Researcher: Which surface does the antibody cover on our target, the carrier domain-containing protein from Orrella dioscoreae?

The target sequence: MPASAADTTTLTSVLQEEIAAALGVPHAALQEPDTRTLRERGLTSLQAIRVQYRVEERSGVQLGLADLLDASDLPALAQRLAGAPTPALPLQE

The starting Fv: VH: QVQLVQSGAEVKKPGASVKVSCKAFGYTLTINAMHWVRQAPGQGLEWVGWILPLLELFRYAQKFQGRVTMTRDTSISTAYMELSRLRSDDTAVYYCARSNPLLGGAFDSWGQGTMVTVSS VL: DIQMTQSPSSVSASVGDRVTIACQASQYVRDNLNWYQQRPGKAPQLLIYKASTLHSGVPSRFSGSGSGTDFTLTINSLQPEDFATYYCQQNFRSPRTFGGGTKLEIK

In silico complex, binder last:
């Protein structure tokens, strides 16, 4: 399934909100560029599991635990979760 | 060792409700969702939904919305699935299954199953 | 909903044979693909998770491969206890969905 901008944007917001809640930081802190992984920013495995379930409840998408902990770019993570790596090919008919 | 023990077989008439229990032994109530999966006689597996007891989160498959309720009683380590307005095509074995987020959400422990027969 | 298609629906084989079972997802599921074994009259049991990782206690004659939409379960050198029904299952999106199953019968 190809990713749409609306699907990725919505999932990015859900990720930012749930991660911010888990870390106890303002939502805006997750919108700023950061080169550190979420693990390096202090997200524990238990917090990541909580984020995983909350994101699935809200979006229907199951996060990979390692993908979440090792992420530093939440829009890029959202793009991968929305299925962006499998773009639709133009049909030649 | 996690062990899931389900309530016994049920015979119901159409229109009735059934409530299946799933008691956990050796289960830690922190991170594992309980899933329910059914299997009609001679058929494949069909996911019904999940409940995460500690966070009171749940999600049901669309076809069961409005007819299924998943609950729990943490004091006795028991999950429940209630299915209402039963039809003959609800006849199936109903399994509880624990998902393990450390195993990518795979169902690493299953109950023995509860046969629910709906007959007129 | 992501539909999971298994093939073949059944296969007859002898002890010692090598069997492959295919599973195809209707949408991208990355590597979030599990395999379960169900012996007659028993609950399913986890064999493989994340497409290729063997669950604890599963013999090494089982292997899984694939990513995206196309997945394979391989059983090398079948044993008598392997005659069962095998199901693939995606857990990338809700609802979780299973393949239709592949029944492995003794020839």
């Amino acid at each position: 399934m190809p990713a749409s901008a609306a699907d990725t944007t919505t999932l990015t917001s859900v990720l930012q909100e749930e991660i911010a809640a888990a870390l106890g930081v303002p939502h805006a802190a997750l919108q700023e560029p950061d080169t550190r992984t979420l693990r390096e920013r202090g997200l524990t495995s238990l917090q990541a599991i909580r984020v995983q379930y909350r994101v699935e409840e809200r979006s229907g998408v199951q996060l990979g635990l390692a993908d979440l902990l090792d992420a530093s770019d939440l829009p890029a993570l959202a793009q991968r979760l929305a299925g962006a790596p499998t773009p639709a090919l133009p049909l030649q008919e | 060792q996690v062990q899931l023990v389900q309530s016994g077989a049920e015979v119901k008439k159409p229109g009735a409700s059934v409530k299946v229990s799933c008691k956990a032994f050796g289960y830690t109530l922190t991170i594992n969702a309980m899933h329910w999966v059914r299997q009609a006689p001679g058929q494949g597996l069909e996911w019904v939904g999940w409940i995460l007891p500690l966070l009171e989160l749940f999600r049901y498959a669309q076809k069961f919305q409005g007819r299924v309720t998943m609950t729990r009683d943490t004091s006795i380590s028991t999950a429940y699935m209630e299915l209402s307005r039963l039809r003959s095509d609800d006849t199936a074995v109903y399994y509880c299954a624990r998902s393990n987020p450390l195993l990518g959400g795979a169902f690493d422990s299953w109950g023995q199953g509860t046969m629910v027969t709906v007959s007129s | 909903d992501i539909q999971m298609t298994q093939s073949p629906s059944s296969v007859s084989a002898s002890v010692g044979d090598r069997v492959t079972i295919a599973c195809q997802a209707s949408q991208y599921v990355r590597d979030n693909l599990n395999w379960y074994q169900q012996r007659p009259g028993k609950a399913p049991q986890l064999l493989i998770y994340k497409a290729s990782t063997l669950h604890s206690g599963v013999p090494s004659r089982f292997s899984g491969s694939g990513s995206g939409t196309d997945f394979t379960l391989t059983i090398n050198s079948l044993q008598p206890e392997d005659f069962a029904t095998y199901y693939c299952q995606q857990n990338f999106r809700s609802p979780r969905t299973f393949g239709g199953g592949t029944k492995l019968e003794i020839k």

Modeller: It covers one face of a helix, the stretch that follows, and a patch nearer the C-terminus. All structures and binding effects discussed here are computed, and none is measured. Numbering runs sequentially along each chain, without an antibody scheme.

Researcher: What does heavy I31L do in CDR-H1?

Modeller: Predicted binding is about the same, so the starting design remains the incumbent. Heavy Ile31 rests against target Ile49, and its backbone hydrogen-bonds to target Tyr53. Leucine keeps the first contact and reaches target Leu46 but loses the bond, perhaps an even trade.

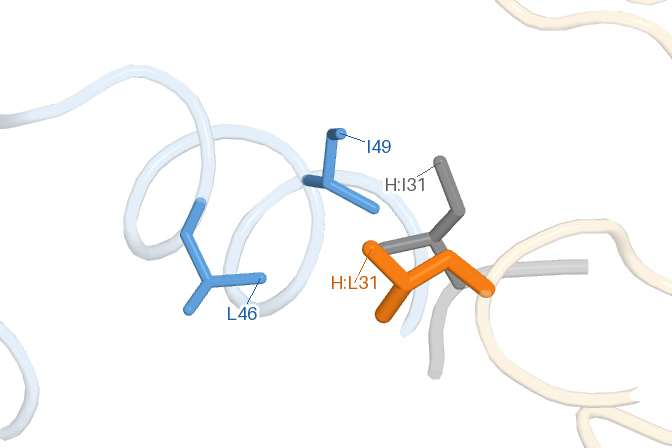
Heavy I31L near target Leu46 and Ile49, with the old side chain gray, the new one orange and target residues blue. These views use one predicted model apiece and draw its polar contacts as dashes; a bond that most other predictions lack is treated as absent in the text.

Researcher: And heavy S99G, in CDR-H3?

Modeller: The calculation has no real preference, and serine stays. Both residues only graze target Tyr53, so the serine hydroxyl seems to contribute little.

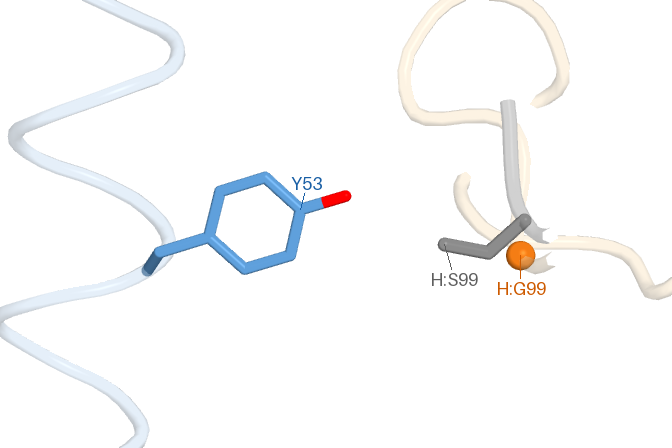
Heavy S99G beside target Tyr53.

Researcher: What about a larger side chain there, heavy S99L?

Modeller: That is expected to hurt and is dropped. Serine lies at the edge of target Tyr53, while leucine cannot be placed reliably. Crowding would fit with glycine being tolerated, but that is a guess.

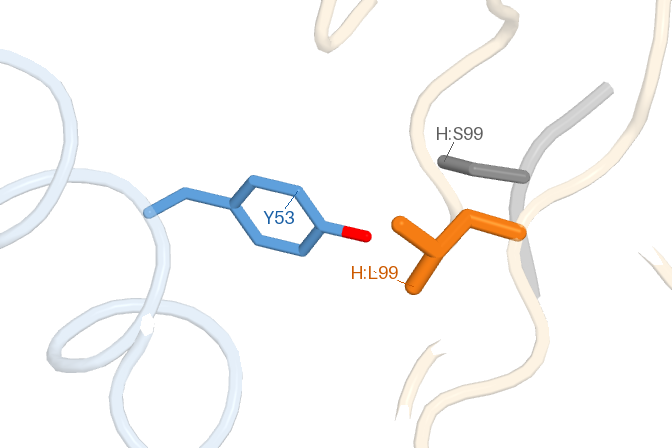
Heavy S99L beside target Tyr53.

Researcher: How does light Y28F fare in CDR-L1?

Modeller: It is predicted to be neutral, so tyrosine stays. Without its hydroxyl, the ring goes from brushing target Pro85 and Thr86 to lying against target Gly83 and Ala84, and light Gln27 meets target Met1. These peripheral contacts apparently add little.

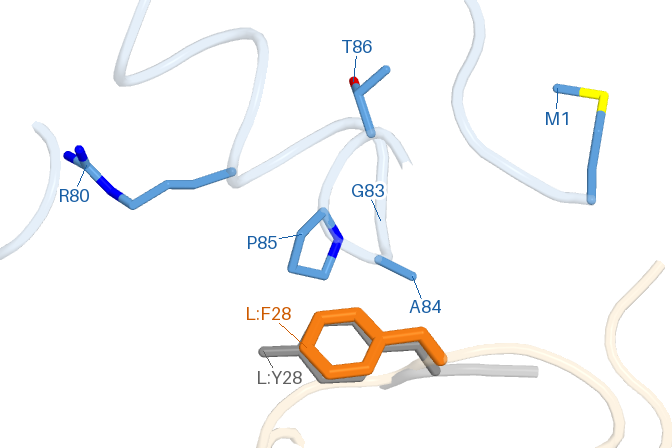
Light Y28F with target Met1, Arg80 and Gly83 through Thr86.

Researcher: What about light F92L, in CDR-L3?

Modeller: A large predicted gain makes this design the incumbent. Both residues form the same backbone-to-backbone hydrogen bond with target Gln62, and light Arg30 now touches target Leu81. The smaller side chain may let its neighbors settle better, though the contacts hardly explain so large an effect.

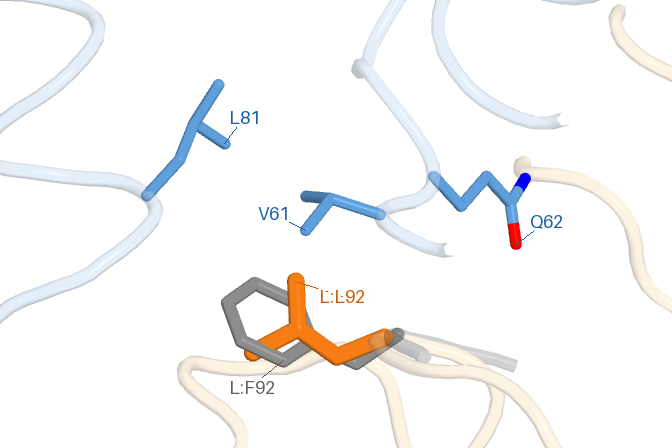
Light F92L with target Val61, Gln62 and Leu81.

Researcher: And heavy F58T, in CDR-H2?

Modeller: The calculation disfavors it, so phenylalanine stays. Either residue scarcely reaches target Glu57, but with threonine, heavy Ile31 loses contact with target Ile49. The ring may support the heavy-chain loops indirectly.

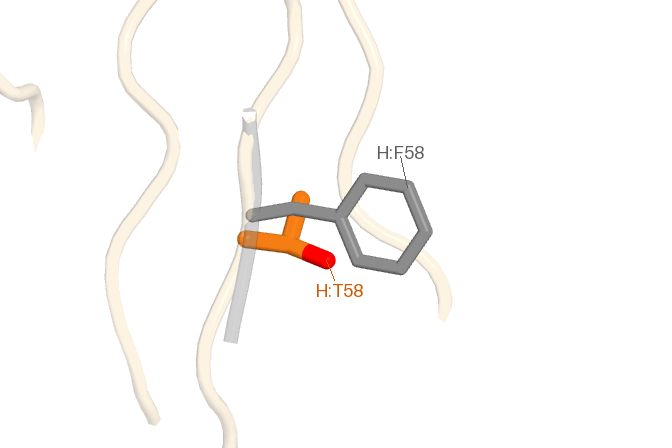
Heavy F58T, with no target residue near enough to draw.

Researcher: What happens with light N32Y, in CDR-L1?

Modeller: It is expected to help and is carried forward. In the incumbent, light Asn32 only skims target Gln62. Tyrosine lies against target Leu63, Gly64 and Leu81, and hydrogen-bonds to the Gly64 backbone and to target Asp67. A broad ring with a polar tip seems to suit this mixed surface, outweighing the lost bond between the heavy Gly104 backbone and target Gln62.

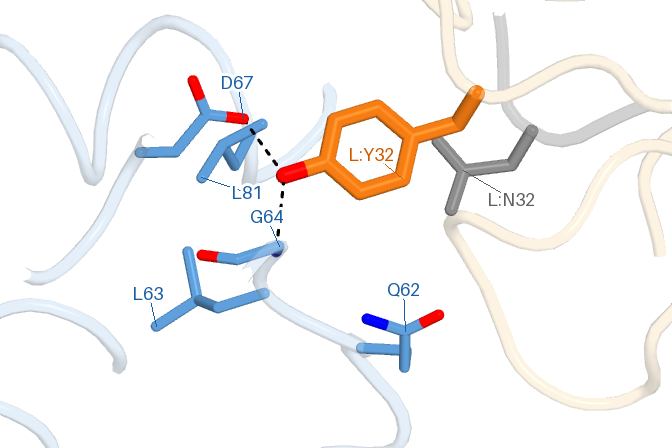
Light N32Y with target Gln62, Leu63, Gly64, Asp67 and Leu81.

Researcher: How about heavy A33M, in CDR-H1?

Modeller: The predicted loss is large, and alanine stays. Heavy Ala33 sits against target Tyr53 and hydrogen-bonds to it through the backbone. Methionine touches both Tyr53 and target Glu56 but loses that bond, while heavy Trp50 parts from Tyr53 and heavy Leu55 from target Arg50. The extra bulk probably disturbs a close fit.

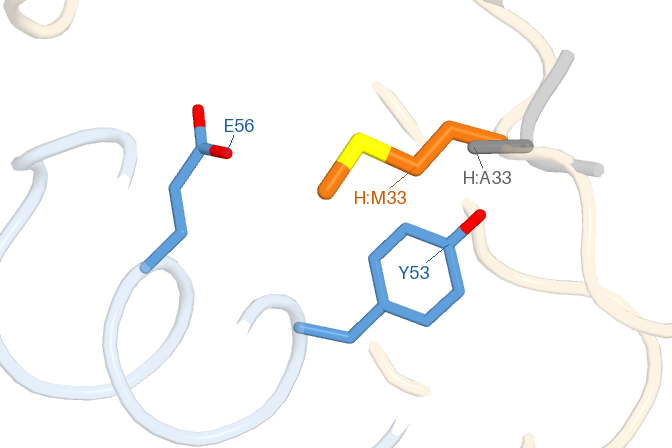
Heavy A33M with target Tyr53 and Glu56.

Researcher: What does light Y32L do?

Modeller: It is strongly disfavored by the calculation, so the incumbent stands. Leucine merely brushes target Gln62, giving up tyrosine's packing and its hydrogen bonds to target Gly64 and Asp67. New backbone bonds from heavy Gly104 and Gly105 to Gln62 do not appear to compensate. Hydrophobicity alone seems insufficient here.

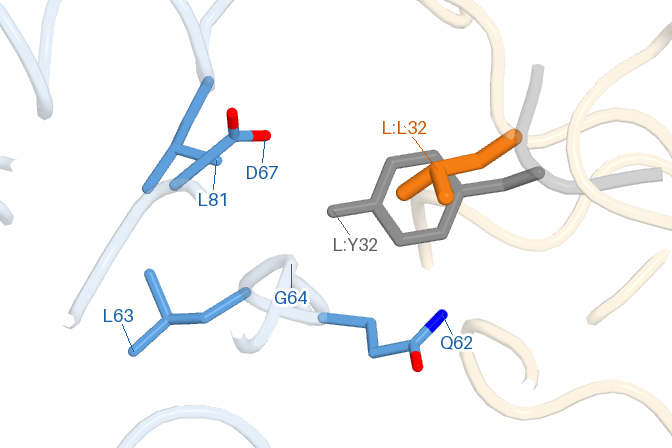
Light Y32L with target Gln62, Leu63, Gly64, Asp67 and Leu81.

Researcher: And heavy L52I, in CDR-H2?

Modeller: That replacement brings a predicted loss and is set aside. Both isomers touch target Tyr53, so the contacts offer no explanation. Branching nearer the backbone may fit less comfortably beside the ring.

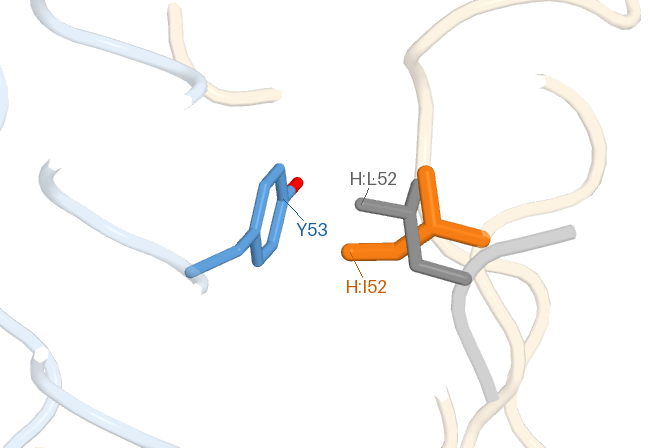
Heavy L52I beside target Tyr53.

Researcher: What about heavy A33P?

Modeller: It is expected to hurt badly, and alanine is kept. Proline still touches target Tyr53, but it has no amide hydrogen, and the backbone bond disappears. Heavy Leu55 also leaves target Arg50, and light Tyr32 leaves target Leu63. Methionine causes these same losses, which suggests that the bond and the surrounding fit matter together.

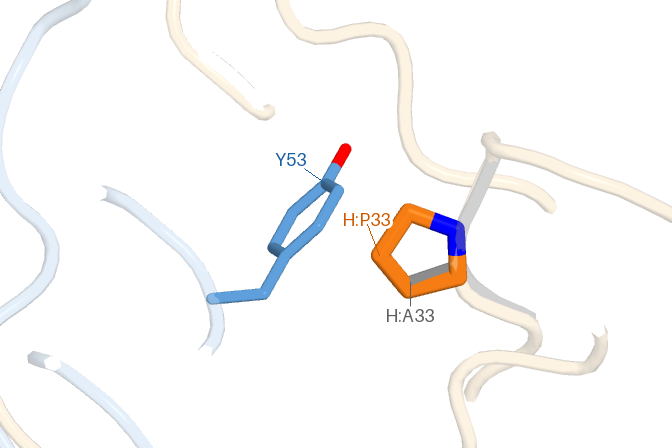
Heavy A33P beside target Tyr53.

Researcher: How does heavy G105N fare in CDR-H3?

Modeller: The calculation favors it, and this design becomes the incumbent. Glycine hardly reaches target Gln62, whereas asparagine rests against it and hydrogen-bonds to both it and target Gln52. The heavy Gly104 backbone also regains its bond to Gln62. An amide can both donate and accept hydrogen bonds, which plausibly suits these glutamines.

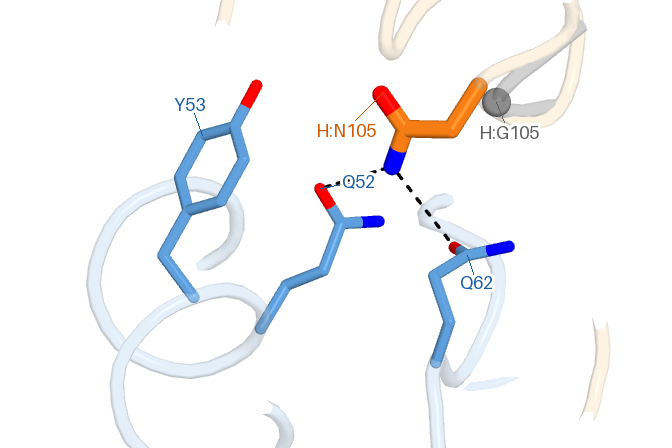
Heavy G105N with target Gln52, Tyr53 and Gln62.

Researcher: What if light L92F now restores the original residue?

Modeller: A loss is predicted, so leucine stays. Phenylalanine keeps the backbone bond to target Gln62 and adds contacts with target Val61 and Leu81. However, light Tyr28 loses target Leu81 and Ala82, and heavy Trp50 loses its hydrogen bond to target Glu56. The ring may gain its contacts at the expense of other residues.

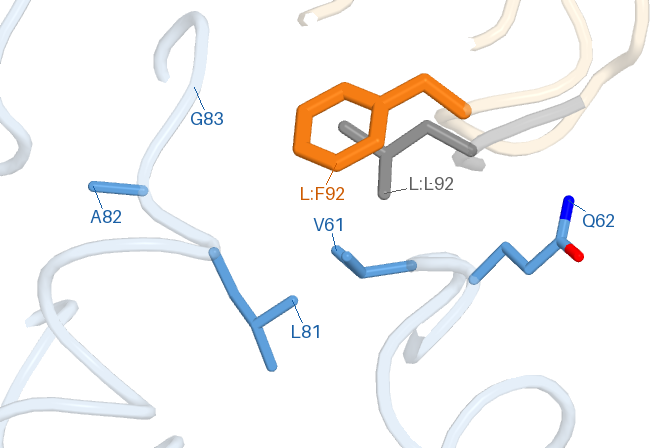
Light L92F with target Val61, Gln62, Leu81, Ala82 and Gly83.

Researcher: And light Y32K?

Modeller: That gives a large predicted loss, and tyrosine is retained. Lysine could in principle pair with target Asp67, yet it only grazes target Gln62 and Leu63. Tyrosine's packing and hydrogen bonds vanish, and light Tyr28 comes away from target Leu81 and Ala82. As with leucine, the missing ring and hydroxyl are the likely cause.

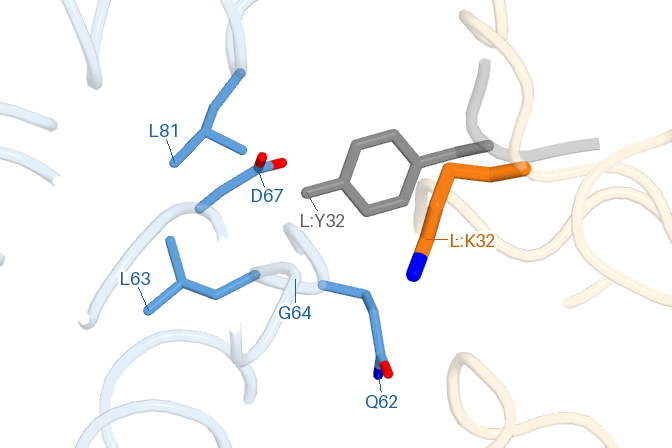
Light Y32K with target Gln62, Leu63, Gly64, Asp67 and Leu81.

Researcher: What does heavy L57R do in CDR-H2?

Modeller: The calculation strongly disfavors it, leaving the incumbent in place. Leucine lies across target Tyr53, Arg54 and Glu57. Arginine trades that packing for a salt bridge with Glu57 and brings its positive charge close to Arg54. Despite its charges, this patch seems better covered by a nonpolar side chain.

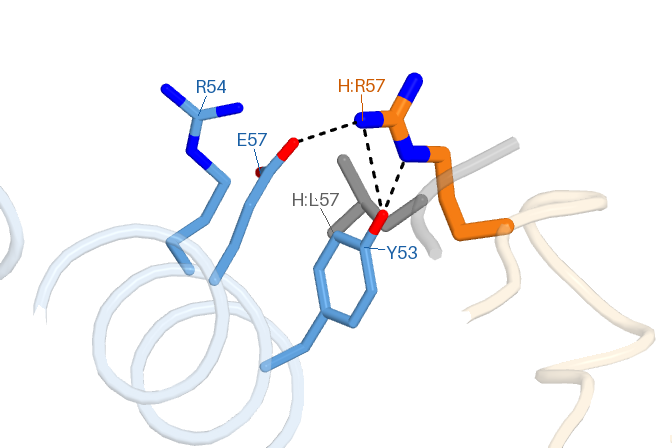
Heavy L57R with target Tyr53, Arg54 and Glu57.

Researcher: How about heavy P101N, in CDR-H3?

Modeller: It is expected to hurt, so proline stays. Asparagine keeps proline's contact with target Ile49 and adds a hydrogen bond to target Tyr53. Although some other contacts form, heavy Ile31, Gly104 and Asn105 lose their bonds to target Tyr53, Gln62 and Gln52, respectively. Proline's rigidity may hold the loop in a shape that supports them.

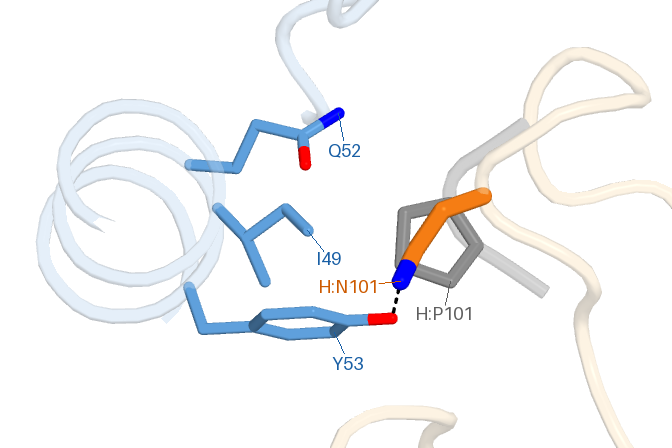
Heavy P101N with target Ile49, Gln52 and Tyr53.

Researcher: Which design comes out best overall?

Modeller: The one carrying light F92L, light N32Y and heavy G105N. Its predicted gain over the start is large, and its interface is modelled with confidence.

Its sequence: VH: QVQLVQSGAEVKKPGASVKVSCKAFGYTLTINAMHWVRQAPGQGLEWVGWILPLLELFRYAQKFQGRVTMTRDTSISTAYMELSRLRSDDTAVYYCARSNPLLGNAFDSWGQGTMVTVSS VL: DIQMTQSPSSVSASVGDRVTIACQASQYVRDYLNWYQQRPGKAPQLLIYKASTLHSGVPSRFSGSGSGTDFTLTINSLQPEDFATYYCQQNLRSPRTFGGGTKLEIK

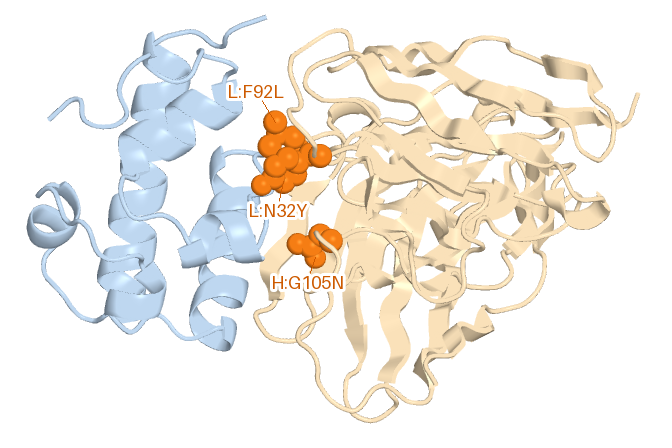
The whole final complex, with the target pale blue, the binder pale orange and side chains that differ from the start as orange spheres.

Researcher: So what does this target want from a binder?

Modeller: The predictions favor a close, largely nonpolar fit around target Tyr53, built from a small heavy Ala33 with its backbone free to bond, heavy Trp50, and heavy Leu52 and Leu57. Heavy Ile31 and Pro101 cover target Ile49. Light Arg96 and Arg30 form salt bridges with target Glu56 and Asp67, though no replacement tests them.

Around target Gln62, they favor an amide at heavy 105, leucine over phenylalanine at light 92, and tyrosine at light 32, where it can both pack and hydrogen-bond.

They argue against bulk at heavy 33 and probably heavy 99, proline at heavy 33, isoleucine at heavy 52, positive charge beside target Arg54, and giving up the rings of light Tyr32, heavy Phe58 or heavy Pro101. A new contact is expected to help only when it outweighs what it disturbs nearby.